Ranking nanobody variants against a Staphylococcus pathogenicity island protein

The target is a pathogenicity island protein from Staphylococcus.

Target sequence: MNQQKLEILTLISYQLRKSVNDQYESYEHTVTENGKETTYQVNREQHLEEVMKWATQQLKNNFEIGE

Starting nanobody: EVQLVESGGGLVQPGGSLRLSCAASGFLPIKYSYIHWVRRAPGKGEELVARINAGSGTTYYADSVKGRFTISADISKNTAYLQMNSLRVEDTAVYYCARELLFGGIVPLLKHIDHWGQGTLVTVSS

Modelled complex:
Amino acid sequence: MNQQKLEILTLISYQLRKSVNDQYESYEHTVTENGKETTYQVNREQHLEEVMKWATQQLKNNFEIGE
Amino acid sequence: EVQLVESGGGLVQPGGSLRLSCAASGFLPIKYSYIHWVRRAPGKGEELVARINAGSGTTYYADSVKGRFTISADISKNTAYLQMNSLRVEDTAVYYCARELLFGGIVPLLKHIDHWGQGTLVTVSS
């Protein structure tokens, strides 16, 4: 496994672990569109869903995993 | 272990310039991070000054510093920089660099600062 793939796995592992450990009632998410940032609050279910979507996308992008 | 070490602070006259450095260490290089510069003036809260996606080069600046400050990153040195020009007395603060590991691109970003430096003092005074 090359260095970049190991780095991506480490990043995924870190964000998944952090999401399990950071047990809050709300989370601040930021969306960037056209150079502008919009900040909004999400509940834990929404937060975990976004983390899982992101992690899945990193795996697809970096490890040639099909859908 | 991750460490962020700021340097380059000091005393400077109004209109002067300083360049702050944020040297990062640890397994994950800065290309997987936003690097933030945050300042805290005496008696005030924290102000986000600038941020860079070190991997893509995309930047953000607070209105108070636009046109005067430039954030950059040198991936080969694992270091981010804040070039501060046309300094004013109100820029006096302790400046911290902070790392936020990337969570996404154009999708929602989590603002989870995972590491802070210890800070470097910038004093702008006659």

All structures and effects here are computed predictions, not measurements.

Q: What do the binder changes Y32R, L102T and L109S do? Y32 hydrogen-bonds to target E7, the L102 backbone bonds to target Q15, and L109 grazes target E28 to T30.

A: Predicted affinity decreases, so the start remains the incumbent, the best design so far. With no reliable pose, the cause is unclear.

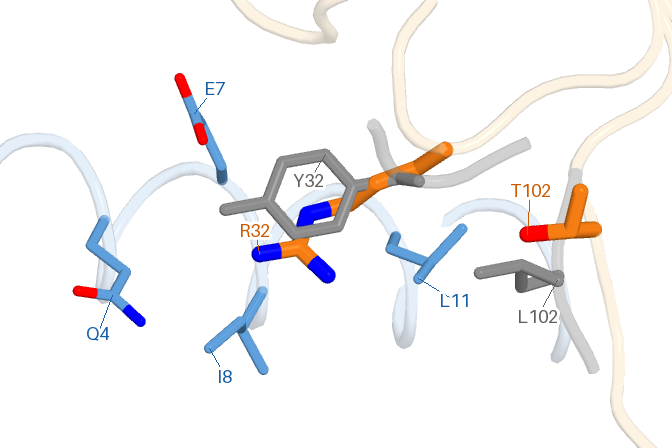
Y32R and L102T, old side chains gray and new ones orange, with target E7, I8 and L11 in blue. Throughout, dashed lines are the polar contacts of just the one model drawn; a bond that most other predictions lack is treated as absent in the text.

Q: How does P29F fare, given that the proline rests against target E7?

A: It lowers predicted affinity and leaves the pose uncertain. Proline may help shape the binder's CDR1 loop.

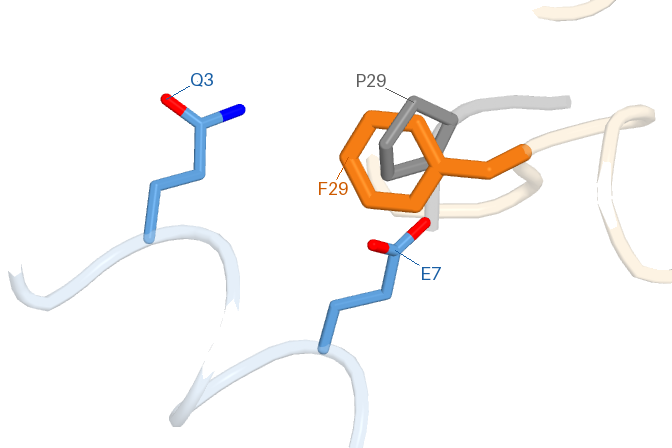
P29F with target Q3 and E7.

Q: What about L28R, L102V and L109Y? The leucines respectively touch target E7 and T10, bond to Q15, and brush the E28 strand.

A: Predicted affinity falls. The mutant cannot be placed confidently, and no single change can be blamed.

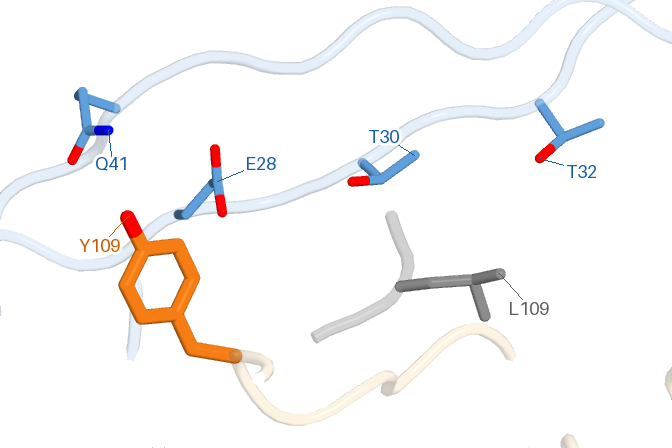
L109Y laid onto the earlier pose, with target E28, T30 and T32.

Q: What follows from L101F, G105N and I106L? L101 lies against target Y14, G105 has no stable partner, and I106 skims target V31 and T32.

A: Predicted affinity increases greatly, and this mutant becomes the incumbent. In a shifted pose, F101 keeps target Y14, N105 meets target V31, and L106 meets target H29. Binder D114 gains a salt bridge to target K18. Better packing along the target's strand may contribute, though no change is isolated.

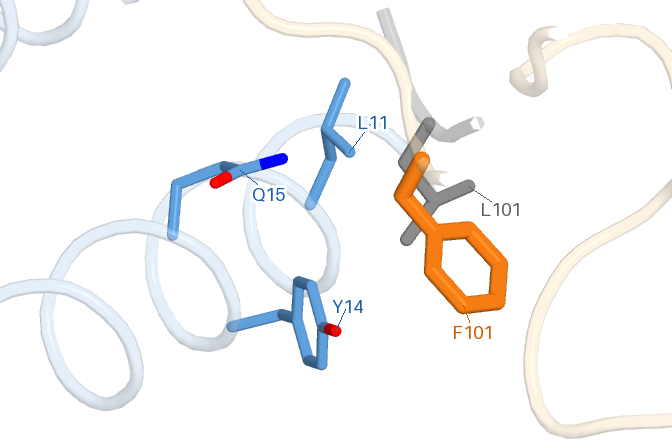
L101F with target L11, Y14 and Q15.

Q: How do P29R, G104A and L109G compare? The old residues touch target E7, W54 (faintly) and E28, respectively.

A: Predicted affinity drops sharply, and no dependable pose emerges. Altering prolines and glycines may disturb the loop shapes.

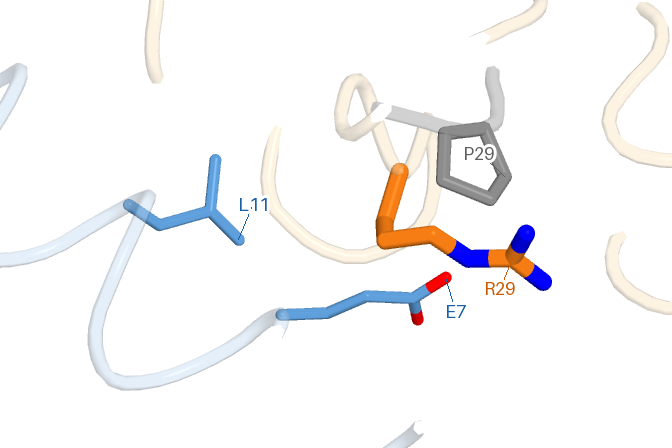
P29R with target E7 and L11.

Q: What happens with F101L, L102W and F103L? F101 touches target Y14, L102 bonds to target Q15, and F103 nestles among target Q15, E50, V51 and W54.

A: A large decrease in predicted affinity follows. Resizing these neighbours may spoil the fit of CDR3, but no trustworthy pose shows how.

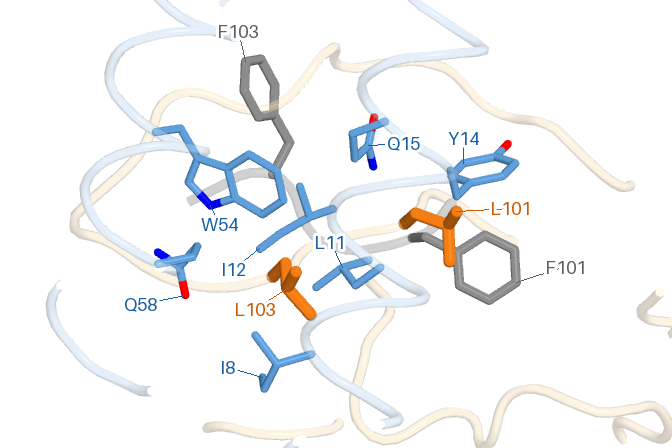
F103L and F101L laid onto the earlier pose, with target Y14, Q15 and W54.

Q: And R51A, F101M and L102T? R51 forms a salt bridge with target E37, while the F101 and L102 backbones bond to target Q15.

A: Predicted affinity decreases steeply, with the pose unresolved. Alanine cannot keep the salt bridge, which may be part of the cost.

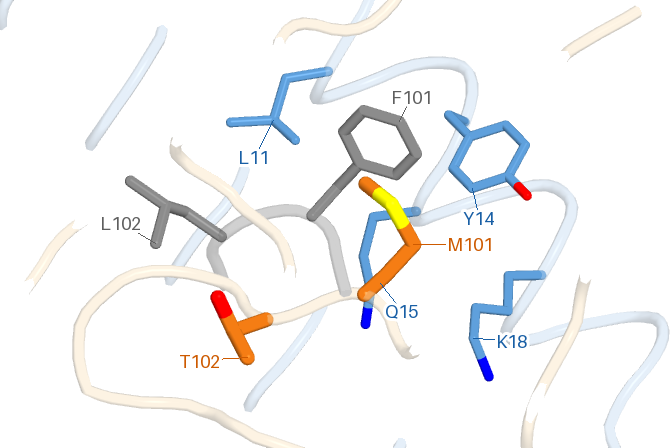
F101M and L102T with target Y14 and Q15.

Q: What comes of Y32H, R51K and L109K, at positions that engage target E7, E37 and E28, respectively?

A: Predicted affinity is much lower. H32 still bonds to target E7 and K109 still touches target E28, but K51 has no lasting contact. Arginine's longer reach may matter beyond its charge.

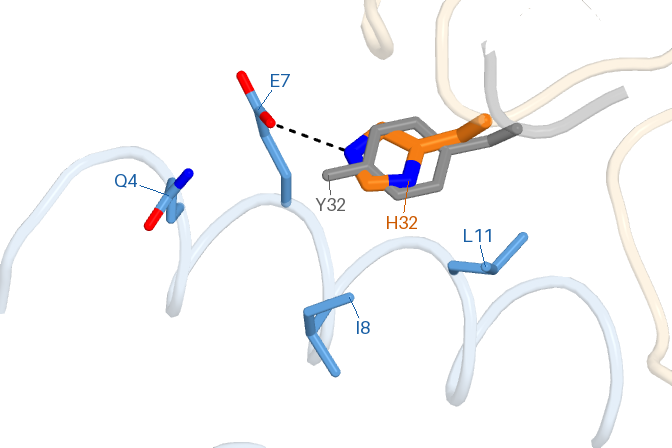
Y32H with target E7, I8 and L11.

Q: What do L28D, R51L and D114Y do? L28 lies against target E7, T10 and L11, while R51 and D114 pair with target E37 and K18.

A: They reduce predicted affinity greatly. No firm pose results, but losing the salt bridges and placing an acid beside target E7 are plausible costs.

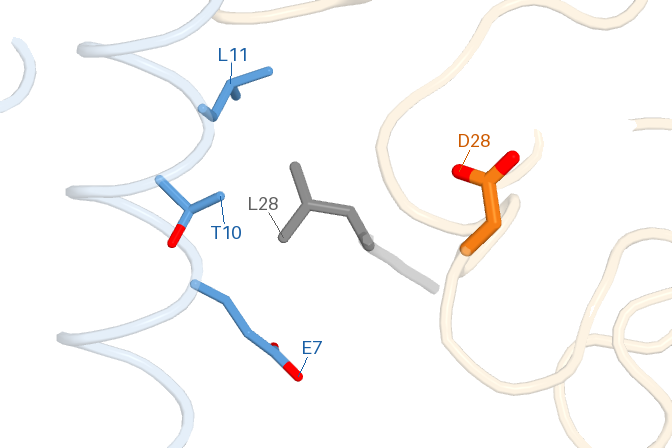
L28D laid onto the earlier pose, with target E7, T10 and L11.

Q: How does N105D alone fare, where asparagine leans on target V31?

A: Predicted affinity decreases. D105 holds no steady contact, probably because a charged group prefers water to the greasy surface of valine.

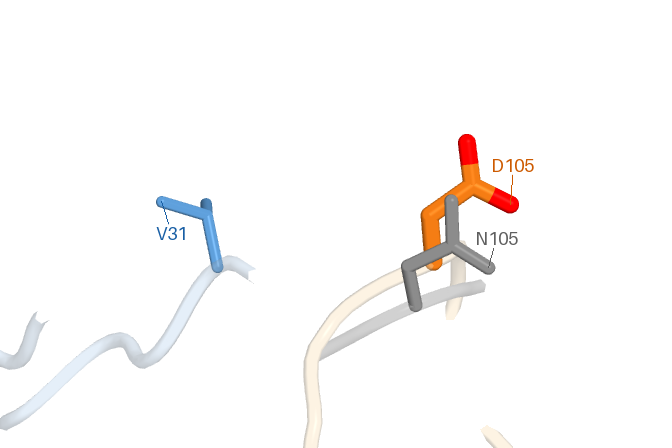
N105D with target V31.

Q: What about G104Y, H112M and D114E? G104 grazes target W54, H112 touches target Y24, and D114 pairs with target K18 near the like-charged D22.

A: Predicted affinity goes down. Y104 settles against target W54, and M112 and E114 keep the old partners, while binder F103 loses target E50. These contacts do not clearly explain the decrease.

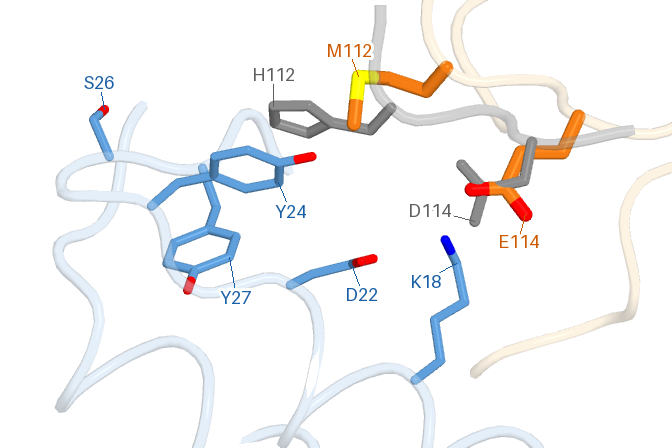
D114E and H112M with target K18, D22 and Y24.

Q: What follows from F103L, L106I and P108L? F103 sits among target Q15, E50, V51 and W54, L106 touches target H29, and P108 lacks a regular partner.

A: Predicted affinity increases, making this mutant the incumbent. L103 keeps those partners except E50, I106 retains target H29, and L108 brushes target H47 and nearby residues. Binder F101 gains target L11, and the H112 backbone bonds to target K18. Together the changes may seat CDR3 better.

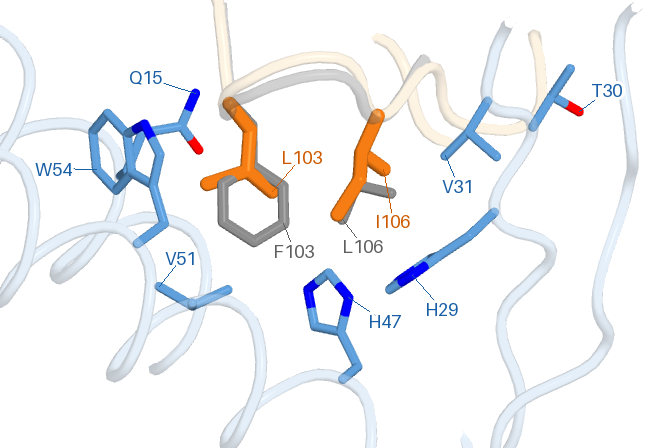
F103L and L106I with target Q15, H29, V51 and W54.

Q: How do F27L, R51E and F101L compare? F27 touches target T10 and Y14, R51 pairs with target E37, and F101 covers target L11 and Y14.

A: Predicted affinity falls a long way. L27 only skims target T10, L101 loses target L11, and E51 faces target E37. Charge repulsion and thinner packing are both likely contributors.

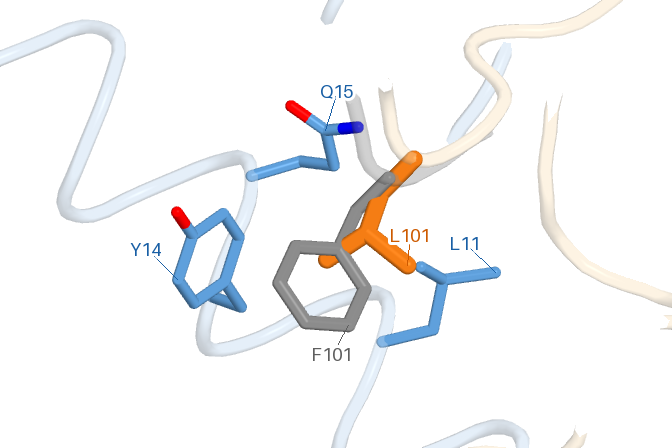
F101L with target L11, Y14 and Q15.

Q: And L103F, L108Y and H112Y? L103 touches target Q15, V51 and W54, and L108 grazes target H47. H112 engages target K18, Y24 and Y27.

A: This mutant has lower predicted affinity. Y108 presses on target H47 and F103 trades target Q15 for E50, but Y112 keeps only target Y24. The larger rings may crowd the loop.

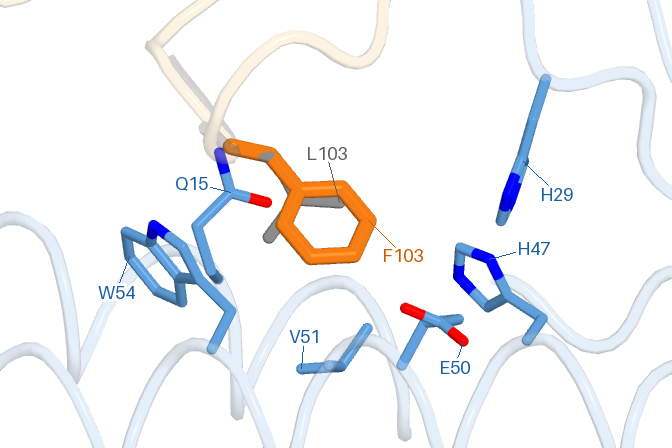
L103F with target Q15, E50, V51 and W54.

Q: What happens with P29H, L102M and L103D? P29 touches target E7, L102 bonds to target Q15, and L103 rests on target V51 and W54.

A: Predicted affinity decreases greatly, and the placement is unreliable. Burying aspartate against nonpolar side chains is one likely penalty.

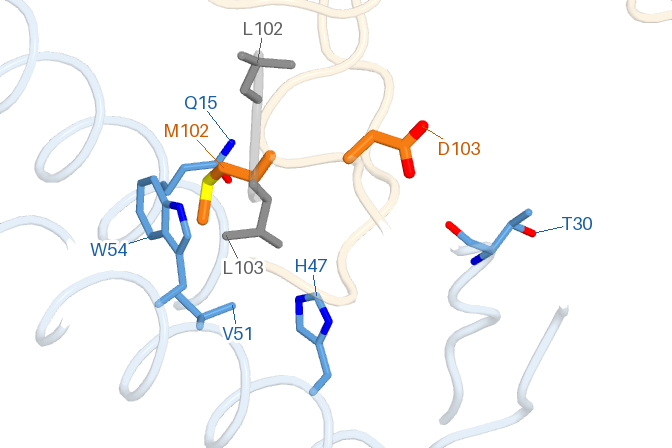
L103D and L102M laid onto the earlier pose, with target Q15, V51 and W54.

Q: What comes of G104F, I106T and L109H? The old residues contact target W54 (lightly), H29 and E28, respectively.

A: Predicted affinity declines. The pose shifts: F104 meets target I8, L11, W54 and Q58, T106 meets target W54, and H109 bonds backbone to backbone with target T30. Binder L28 and P29 lose target E7, so the gains may come at CDR1's expense.

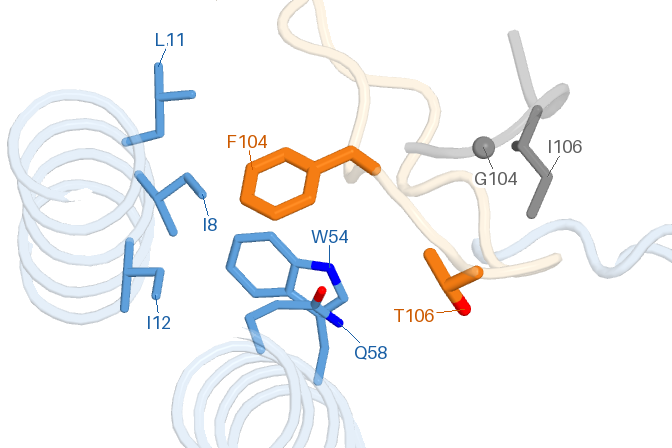
G104F and I106T, with the old binder laid onto the new pose and target I8, L11, W54 and Q58.

Q: What does L109S do alone, where leucine lies against target E28?

A: Predicted affinity rises, and the mutant takes over as incumbent. S109 only brushes target E28, while binder L108 now rests on target H47. Serine may give its neighbour room to settle. The same change appears in the first mutant, so a losing combination need not condemn each member.

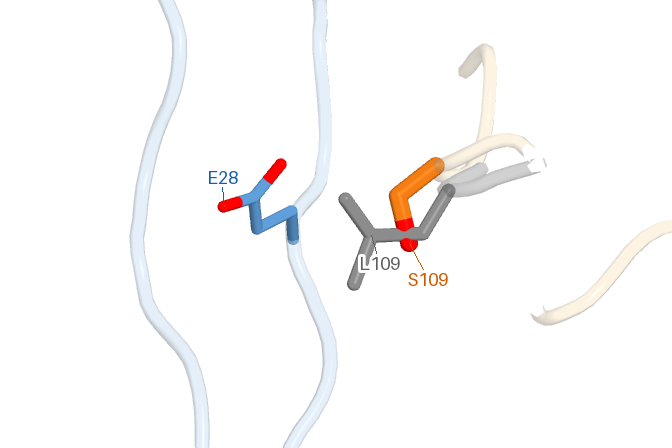
L109S with target E28.

Q: How does F27G fare, given that the ring touches target T10 and Y14?

A: Predicted affinity is essentially unchanged, and the incumbent stays. G27 makes no stable contact, but binder K111 reaches target Y24, and binder D114 replaces H115 in bonding to target Y14. These adjustments may offset the missing ring.

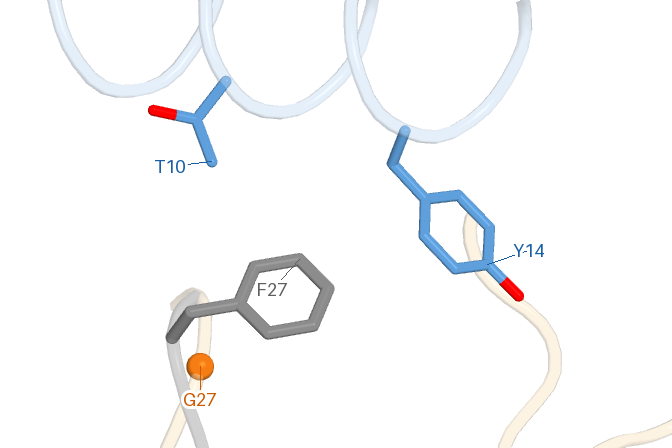
F27G with target T10 and Y14.

The best design overall carries L101F, F103L, G105N, P108L and L109S, with isoleucine back at 106. Its interface is confidently modelled, and its predicted affinity is far above the start's.

Best sequence: EVQLVESGGGLVQPGGSLRLSCAASGFLPIKYSYIHWVRRAPGKGEELVARINAGSGTTYYADSVKGRFTISADISKNTAYLQMNSLRVEDTAVYYCAREFLLGNIVLSLKHIDHWGQGTLVTVSS

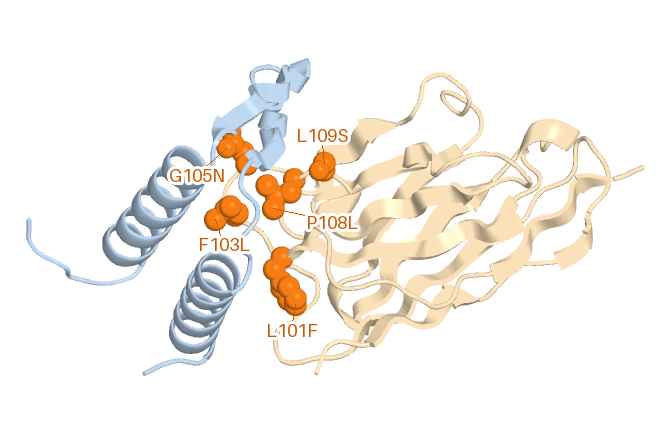
The whole final complex, target pale blue and binder pale orange, with side chains that differ from the start as orange spheres.

Against this target, the predictions favor a largely nonpolar CDR3 core: phenylalanine at 101 on target L11 and Y14, leucine at 103 on target V51 and W54, isoleucine at 106 on target H29, and leucine at 108 on target H47. Backbone hydrogen bonds to target Q15, K18 and T30 support the loop. Around it, they favor binder R51 and D114 opposite target E37 and K18, and binder L28, P29 and Y32 around target E7.

Most of these preferences rest on combined changes. Single changes support proline over phenylalanine at 29, neutral asparagine over aspartate at 105, and small, polar serine over leucine at 109, while the ring at 27 looks dispensable. The predictions disfavor mutants that replace binder R51, put acids at 28, 103 or 105, or enlarge G104.